The site on phosphocarrier protein HPr from Lachnospiraceae poses a mixed chemical problem. Its helices and loops place hydrophobic methionine, isoleucine, valine and leucine side chains among polar amides and positively charged arginines and lysines. A binder has to cover the oily patches while compensating any polar groups that it takes out of water.

Target sequence: MKQFDFVVQASVGIHARPAMQLVNLTRKFQSNIKLSYNGNSANAKNIVSVLMLRANQGAEVVFLINGPDEEEAYKQLQEFCETNL

Starting antibody Fv: VH: QVQLVQSGAEVKKPGASVKVSCKASGYTFTSYLINWMRQAPGQGLEWMGWIVPAIGEPTYADKFQGRVTFTLDTSISTAYMELSRLRSDDTAVYYCARALNNGGVGNFAYWGQGTLVTVSS VL: DVVMTQSPLSLPVTLGQPASISCRSSQSLDVSEGDDFLHWYLQKPGQSPQLLIYLASNRASGVPDRFSGSGSGTDFTLKISRVEAEDVGVYYCMQSWDLPLTFGQGTKLEIK

Computed backbone of the complex, before any changes:
Amino acid sequence: MKQFDFVVQASVGIHARPAMQLVNLTRKFQSNIKLSYNGNSANAKNIVSVLMLRANQGAEVVFLINGPDEEEAYKQLQEFCETNL
Amino acid sequence: QVQLVQSGAEVKKPGASVKVSCKASGYTFTSYLINWMRQAPGQGLEWMGWIVPAIGEPTYADKFQGRVTFTLDTSISTAYMELSRLRSDDTAVYYCARALNNGGVGNFAYWGQGTLVTVSS
Amino acid sequence: DVVMTQSPLSLPVTLGQPASISCRSSQSLDVSEGDDFLHWYLQKPGQSPQLLIYLASNRASGVPDRFSGSGSGTDFTLKISRVEAEDVGVYYCMQSWDLPLTFGQGTKLEIK
């Protein structure tokens, strides 16, 4: 299991294009990926659940990654967040 | 059995607005995006945007920003698309669609039957 | 915007013969070594579009196995191994890599 926190920098937050691209990335991995914000969690492979978090700019979110490819998912998700969120 | 049933054809004058409905059945309405596309006569398909039914949050393609509004009535599992300041080149069949699964974007397995909107003077 | 280019735009085919439709994207649809975010639709005359292939190569439920999708990155192909009369219509590719979602201009398949 891998975990990291991230503070959303993107002005649009985790919505629209960033949300779609996040889900496109997470669905590549066999690992379960959970995104949490403000006491709520989403399956990060489910676009509706991600959008329902309403994680706007400045939101502190937590990724939880568990599965056979969790190391690669962890690396790629951190890069994605730094570049796109 | 998933179904999306749209409102009937409309004829409008330039400058008017139109509101197309899309009634969903056979699934949990709030679990899936509703996407809107259009197709001008003899032309290809064009994505207009989507709405998140659980929270009412729309995303619009830039081309339609400022003229299109997506709304919902979750009590009757219905999505609406309203296009304002109509022009003759808004004449098209308008479709609602839902993805195959609730993680998917772009794999639209379920489409409404389409609503022809004709804009003519 | 990601531009999707289909070839040919018109495809007359003899019944029982194979058909092939090309789709090229203006940018890669691969999220760094994974599924390609490219989908194929058929719009039969007078009907709504129907999903044929999703994520480049997966057949949608109920789609005959004479339809297959292949390709990656920027170049994709839809193949029909033996064209039947019910295959007549316009075929569209569509990308879901980036917003706005964009369709190819369509390929009209006709029986000659």

The prefixes H: and L: mark the antibody's heavy and light chains, and residues without a prefix belong to HPr. Numbering is sequential along each chain, and CDR denotes an antigen-binding loop. All structures and outcomes come from computation, with none measured in the laboratory. Each trial changes the best design so far, called the incumbent, and is compared with it.

## Trial 1

Problem: What happens when H:p.Leu33Thr in CDR-H1 is combined with H:p.Trp50Val in CDR-H2?

Solution: The pair is predicted to be neutral, and the starting design remains the incumbent. Originally H:Leu33 rests against Ile47 and Val48, and H:Trp50 against Ala16 and Met20. The variant sits differently, with H:Thr33 on Met52 and H:Val50 on Val48, so it says little about whether smaller residues suit the original arrangement.

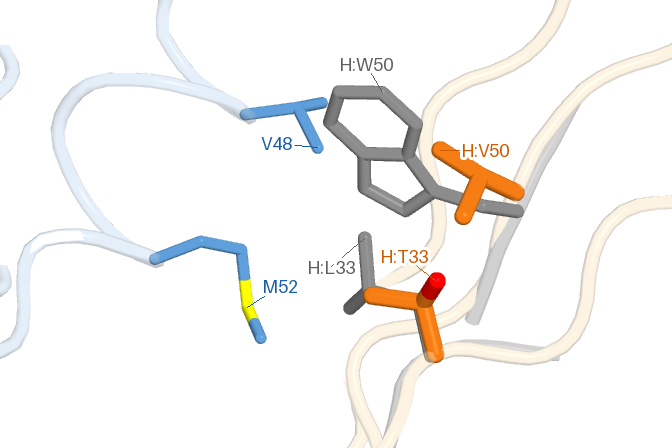
H:p.Leu33Thr and H:p.Trp50Val with Val48 and Met52, the old binder overlaid on the new pose, showing old side chains in gray, new ones in orange and target residues in blue. Each close-up shows one of several predicted models, with close polar atoms joined by dashes; the discussion ignores those that don't recur across predictions.

## Trial 2

Problem: How does H:p.Leu33Phe in CDR-H1 fare?

Solution: It is predicted to be strongly deleterious and is dropped. Leucine fits against Ile47 and Val48, whereas the phenylalanine variant cannot be placed reliably on HPr. A rigid ring may be too bulky for this patch.

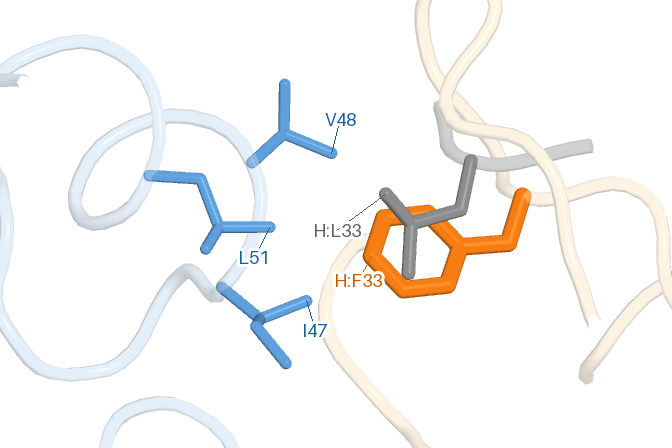
H:p.Leu33Phe with Ile47, Val48 and Leu51.

## Trial 3

Problem: What is the effect of L:p.Ser32Gly in CDR-L1?

Solution: The change is predicted to be deleterious, so the incumbent stays. Serine hydrogen-bonds to Lys28 and Gln76, and its backbone adds another bond to Lys28. Glycine only grazes Lys28, and the bond from H:Glu57 to His15 also disappears. Losing the hydroxyl and loosening the loop could both contribute.

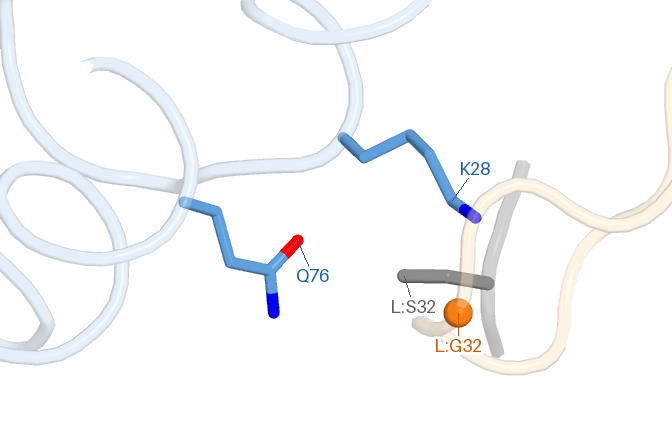
L:p.Ser32Gly with Lys28 and Gln76.

## Trial 4

Problem: What follows from removing a CDR-L1 charge with L:p.Glu33Gln?

Solution: This is predicted to be neutral and is not carried forward. Both residues make only marginal contact with Lys28, which suggests that the charge contributes little. Neighbouring L:Ser32 loses a hydrogen bond to Lys28 without evident cost.

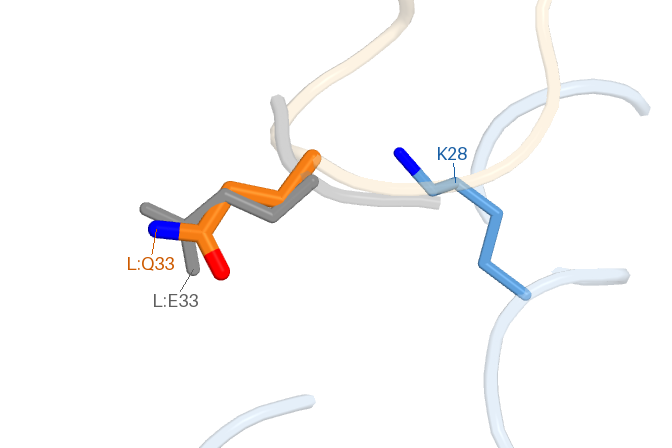
L:p.Glu33Gln with Lys28.

## Trial 5

Problem: How do H:p.Asn101Asp in CDR-H3 and L:p.Ser32Asn in CDR-L1 fare together?

Solution: Together they are predicted to be beneficial, and both enter the incumbent. H:Asp101 turns a hydrogen bond with Arg27 into a salt bridge. L:Asn32 keeps the backbone bond to Lys28 and lies against that residue, though serine's side-chain bonds are gone. Charge pairing is a plausible source of the gain, but this trial cannot separate the two changes.

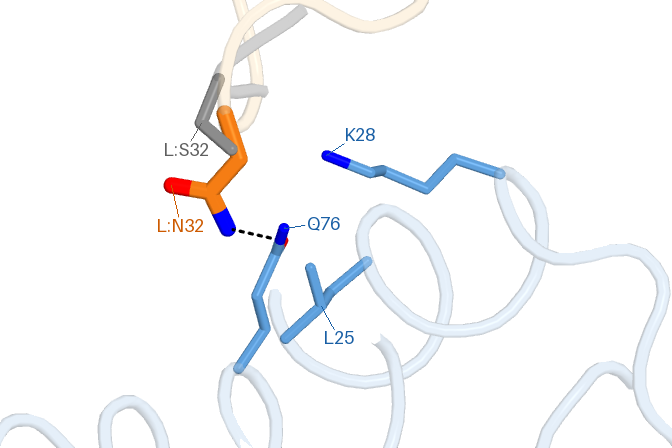
L:p.Ser32Asn with Leu25, Lys28 and Gln76.

## Trial 6

Problem: What does L:p.Leu99Val do in CDR-L3?

Solution: Valine is predicted to be deleterious, and leucine stays. Leucine covers Ala16, Arg17 and Met20, while valine reaches only the last two. The shorter side chain probably leaves part of this surface unfilled.

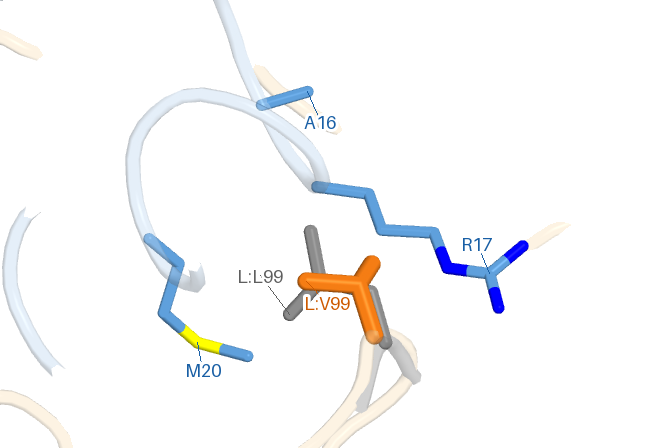
L:p.Leu99Val with Ala16, Arg17 and Met20.

## Trial 7

Problem: What comes of pairing H:p.Leu33Val in CDR-H1 with L:p.Leu99Ile in CDR-L3?

Solution: The pairing is predicted to be deleterious and is set aside. L:Ile99 retains leucine's partners and adds a backbone hydrogen bond to Arg17, but H:Val33 largely withdraws from Ile47 and Val48. H:Val105 also leaves Ile47, although H:Val52 picks up Val48. Poorer coverage of Ile47 may explain the result, though neither change is tested alone.

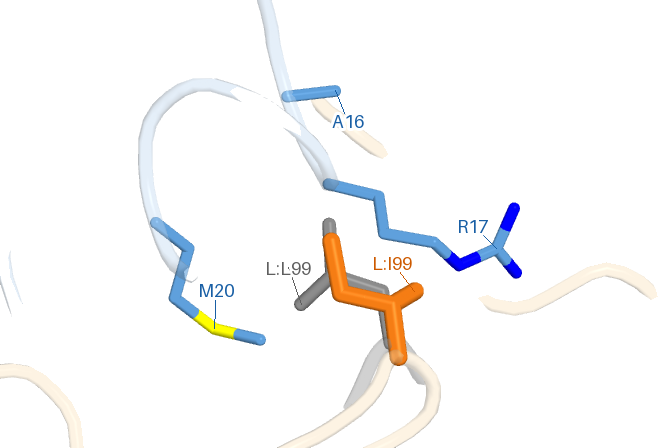
L:p.Leu99Ile with Ala16, Arg17 and Met20.

## Trial 8

Problem: How does the design respond to H:p.Asp101Thr in CDR-H3?

Solution: Threonine is predicted to be strongly deleterious, so aspartate remains. The salt bridge to Arg27 becomes a hydrogen bond from an uncharged residue. This single change suggests that, in this incumbent, a charged partner serves Arg27 much better than a merely polar one.

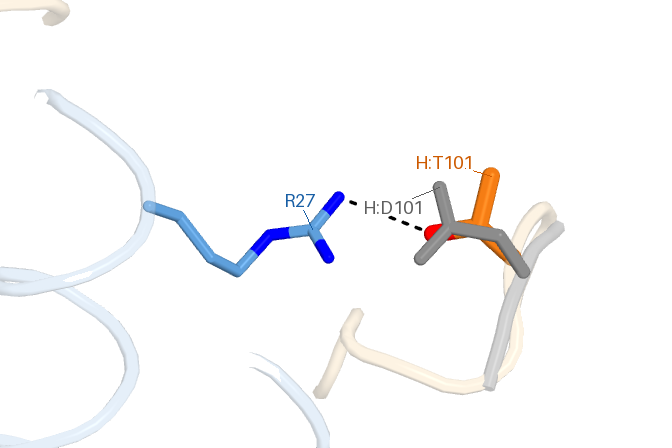
H:p.Asp101Thr with Arg27.

## Trial 9

Problem: What results from H:p.Asp101Ser in CDR-H3 with L:p.Asn32Ser in CDR-L1?

Solution: These changes are predicted to be deleterious, and neither is kept. L:Ser32 preserves the backbone bond and packing at Lys28, while H:Ser101 offers Arg27 a hydrogen bond in place of the salt bridge. The missing charge is the likelier cause, although the contacts do not explain why the penalty is smaller than with threonine.

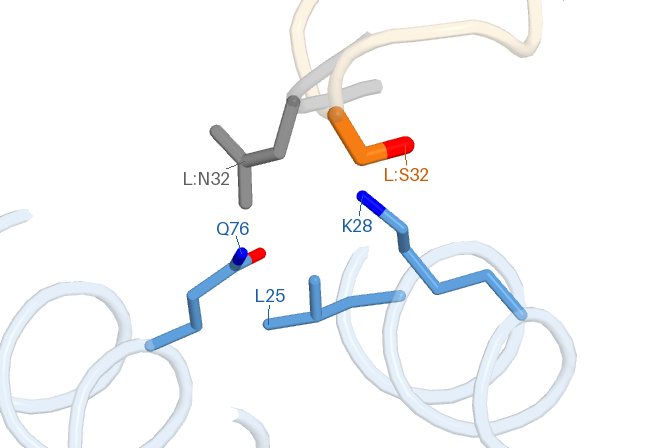
L:p.Asn32Ser with Leu25, Lys28 and Gln76.

## Trial 10

Problem: What happens when CDR-H2 receives both H:p.Trp50Glu and H:p.Ile55Trp?

Solution: The combination is predicted to be strongly deleterious and is discarded. In the incumbent, H:Trp50 covers Ala16 and Met20, and H:Ile55 lies against Met52 and Arg54. The variant has no dependable modelled position. A charge facing nonpolar residues, an oversized ring, or both could be responsible.

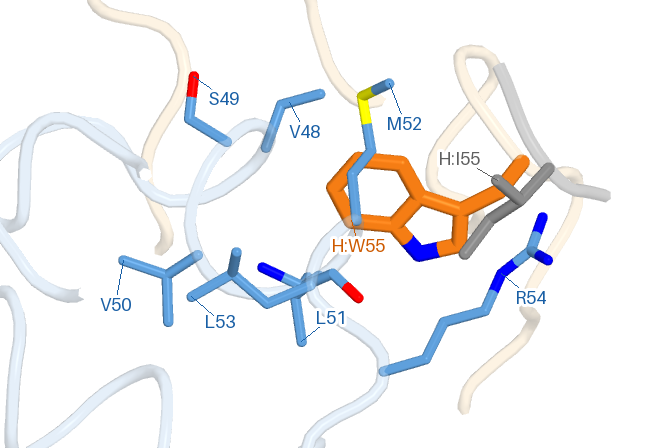
H:p.Ile55Trp with the target stretch from Val48 to Arg54, the variant overlaid on the earlier design's pose.

## Trial 11

Problem: What is the effect of H:p.Gly103Glu in CDR-H3?

Solution: Glutamate is predicted to be strongly beneficial and joins the incumbent. Glycine only skims Val23, Arg27 and the stretch from Lys45 to Ile47, whereas H:Glu103 makes a backbone hydrogen bond to Arg27. That arginine trades its salt bridge with H:Asp101 for one with L:Asp35 and gains contact with L:Phe37. The benefit may come from this rearrangement, in which both chains hold Arg27.

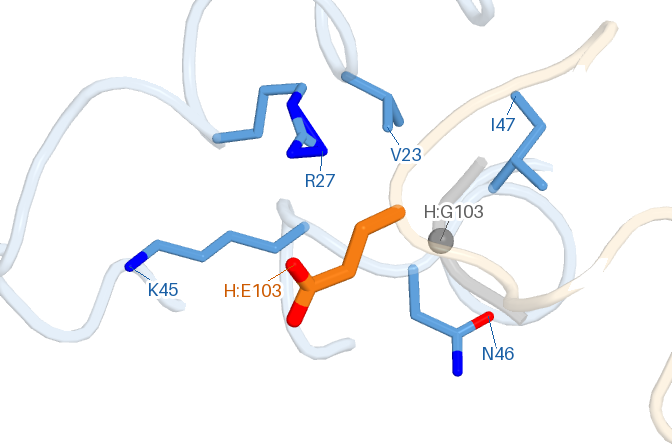
H:p.Gly103Glu with Val23, Arg27, Lys45, Asn46 and Ile47.

## Trial 12

Problem: How does H:p.Ile55Thr in CDR-H2 fare alongside L:p.Leu99Tyr in CDR-L3?

Solution: The two are jointly predicted to be strongly deleterious, and the incumbent stands. H:Thr55 keeps Met52 but loses Arg54, while L:Tyr99 keeps Arg17 but loses Ala16 and Met20. H:Glu57 stops packing against His15 and forms a salt bridge with Arg54, H:Thr59 meets Ala16, and L:Asp98 hydrogen-bonds to Gln21. These gains apparently cannot replace the fit of the aliphatic side chains, though each change's share is unknown.

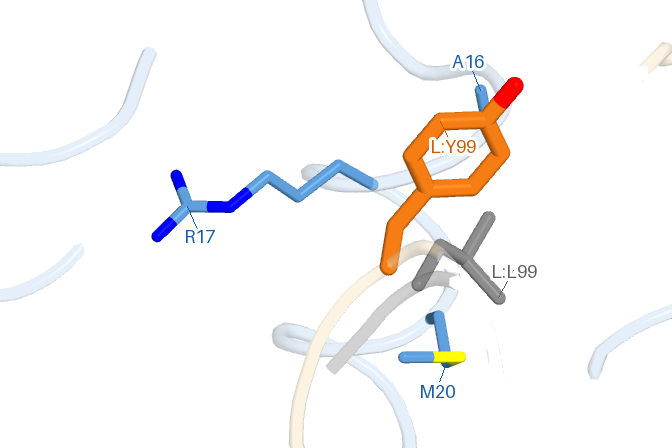
L:p.Leu99Tyr with Ala16, Arg17 and Met20.

## Trial 13

Problem: What follows from H:p.Asp101Ser in CDR-H3 plus L:p.Phe37Asp in CDR-L1?

Solution: This pair is predicted to be neutral and is not adopted. H:Asp101 now has no lasting contact with HPr, nor does serine. L:Asp37 still touches Asn24 and replaces ring packing on Arg27 with a salt bridge, as L:Asp35 exchanges its own bridge for a backbone bond. Arg27 also gains L:Leu55 and loses its backbone bond from H:Glu103. One nearby acid seems able to stand in for another.

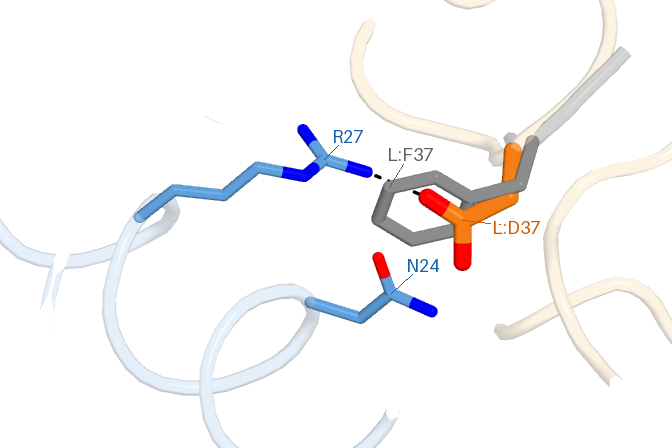
L:p.Phe37Asp with Asn24 and Arg27.

## Trial 14

Problem: What does H:p.Ala54Trp do in CDR-H2?

Solution: Tryptophan is predicted to be strongly deleterious, so alanine stays. Alanine's methyl group sits against Met52, and with tryptophan no trustworthy arrangement of the complex emerges. There is probably too little room for an indole ring.

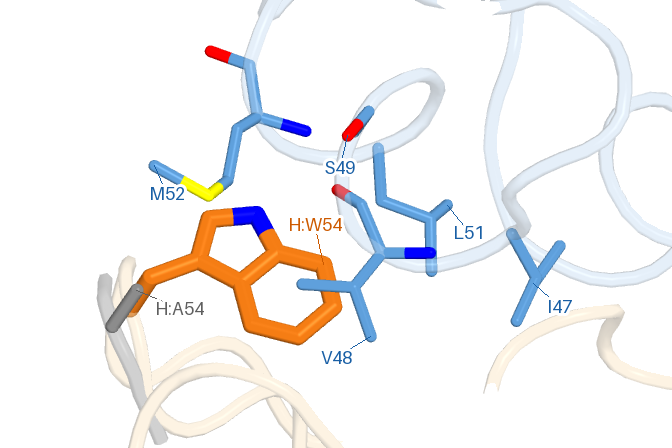
H:p.Ala54Trp with Ile47, Val48, Ser49, Leu51 and Met52, the variant overlaid on the earlier design's pose.

## Trial 15

Problem: How does the design respond to L:p.Trp97Ile in CDR-L3?

Solution: The change is predicted to be beneficial and is carried forward. Tryptophan makes a backbone hydrogen bond to Gln21, whereas isoleucine merely brushes Met20, Gln21 and Asn24, so the local contacts do not explain the gain. Elsewhere, L:Val31 now meets Asn24 and L:Asn32 meets Leu25. The smaller residue may let CDR-L1 settle closer to the helix.

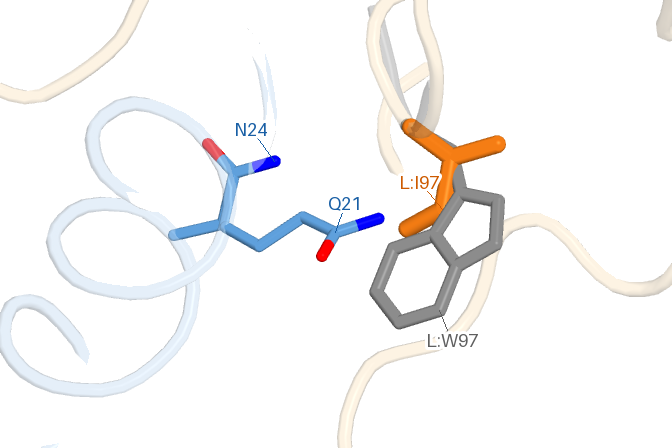
L:p.Trp97Ile with Gln21 and Asn24.

## Trial 16

Problem: What comes of H:p.Ile55Asp in CDR-H2?

Solution: It is predicted to be strongly deleterious and is dropped. Isoleucine leans on Met52 and Arg54, but aspartate finds no consistent partner and the antibody sits differently. Despite the nearby arginine, this position appears to need nonpolar surface more than an opposite charge.

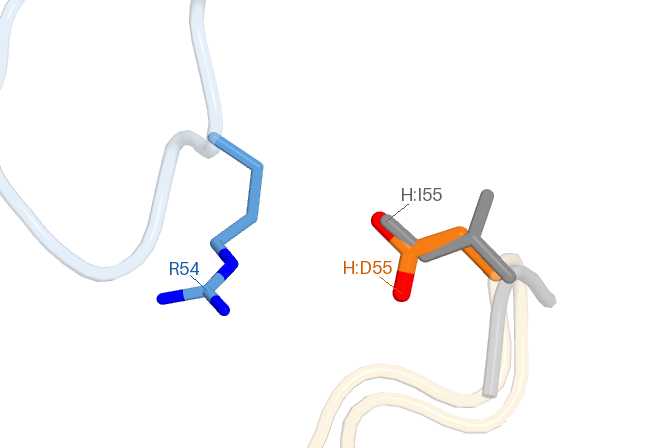
H:p.Ile55Asp with Arg54, the old binder overlaid on the new pose.

## Trial 17

Problem: What results from H:p.Glu103His in CDR-H3?

Solution: Histidine is predicted to be neutral, and glutamate is retained. In the current incumbent, H:Glu103 packs against Arg27 and forms both a salt bridge and a backbone hydrogen bond with it. Histidine keeps only the backbone bond but adds a hydrogen bond to the main chain of Lys45. Negative charge here therefore seems replaceable.

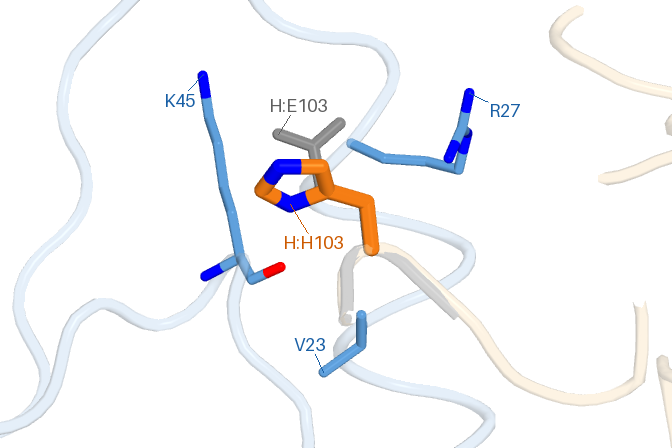
H:p.Glu103His with Val23, Arg27 and Lys45.

## Trial 18

Problem: How do H:p.Thr30Asn in CDR-H1 and H:p.Glu103Gly in CDR-H3 fare together?

Solution: They are predicted to be deleterious, leaving the incumbent in place. H:Asn30, like threonine, hardly reaches Val48, while H:Gly103 gives up glutamate's hold on Arg27. The arginine's salt bridge with L:Asp35 passes back to H:Asp101, H:Val105 replaces H:Asn102 in packing against Ile47, and L:Asn32 loses Leu25. Glycine is the likelier cause, since it reverses the change isolated in trial 11.

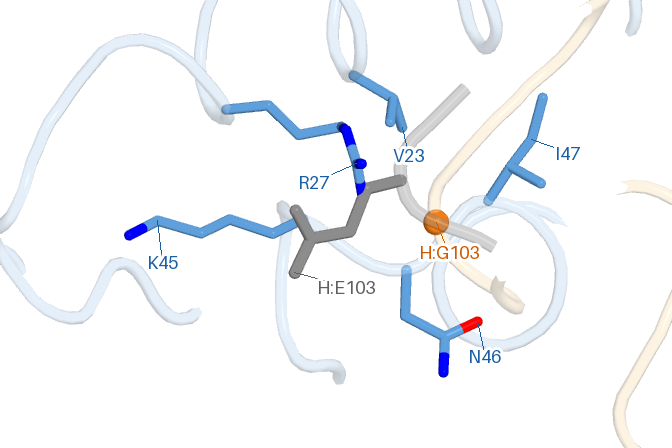
H:p.Glu103Gly with Val23, Arg27, Lys45, Asn46 and Ile47.

## What the predictions favor

The best design carries H:p.Asn101Asp, H:p.Gly103Glu, L:p.Ser32Asn and L:p.Trp97Ile. Relative to the start, this set is predicted to be strongly beneficial, and its interface is modelled with confidence.

Final sequence: VH: QVQLVQSGAEVKKPGASVKVSCKASGYTFTSYLINWMRQAPGQGLEWMGWIVPAIGEPTYADKFQGRVTFTLDTSISTAYMELSRLRSDDTAVYYCARALDNEGVGNFAYWGQGTLVTVSS VL: DVVMTQSPLSLPVTLGQPASISCRSSQSLDVNEGDDFLHWYLQKPGQSPQLLIYLASNRASGVPDRFSGSGSGTDFTLKISRVEAEDVGVYYCMQSIDLPLTFGQGTKLEIK

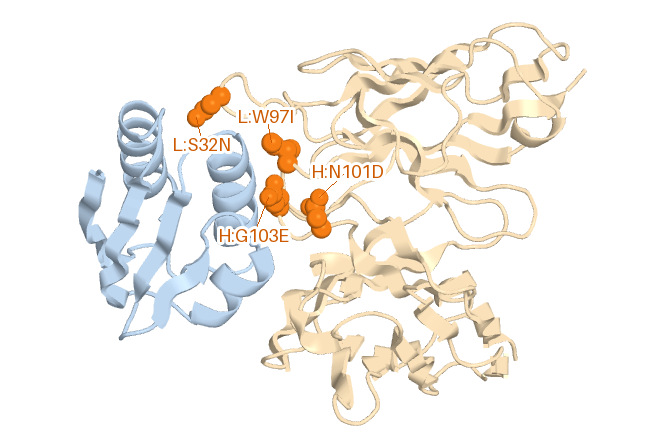
The whole final complex, with HPr in pale blue, the antibody in pale orange and side chains that differ from the start as orange spheres.

The predictions favor holding Arg27 with both chains, here through H:Glu103, L:Asp35 and L:Phe37. An acidic partner appears valuable, but its position can vary: H:Asp101 matters while it supplies the salt bridge and seems dispensable afterward. H:Glu103 can give way to histidine, whereas glycine is disfavored. Nearby, a small polar residue such as L:Asn32 or L:Ser32 suits Lys28 and Gln76 better than glycine, and L:Ile97 is preferred to tryptophan.

On the hydrophobic patches, the predictions favor nonpolar side chains of matching size: H:Leu33 on Ile47 and Val48, H:Ala54 on Met52, H:Ile55 on Met52 and Arg54, and L:Leu99 across Ala16, Arg17 and Met20. They argue against large rings in place of H:Leu33 or H:Ala54, against shortening L:Leu99, and against replacing H:Ile55 with an acid simply because an arginine lies close by.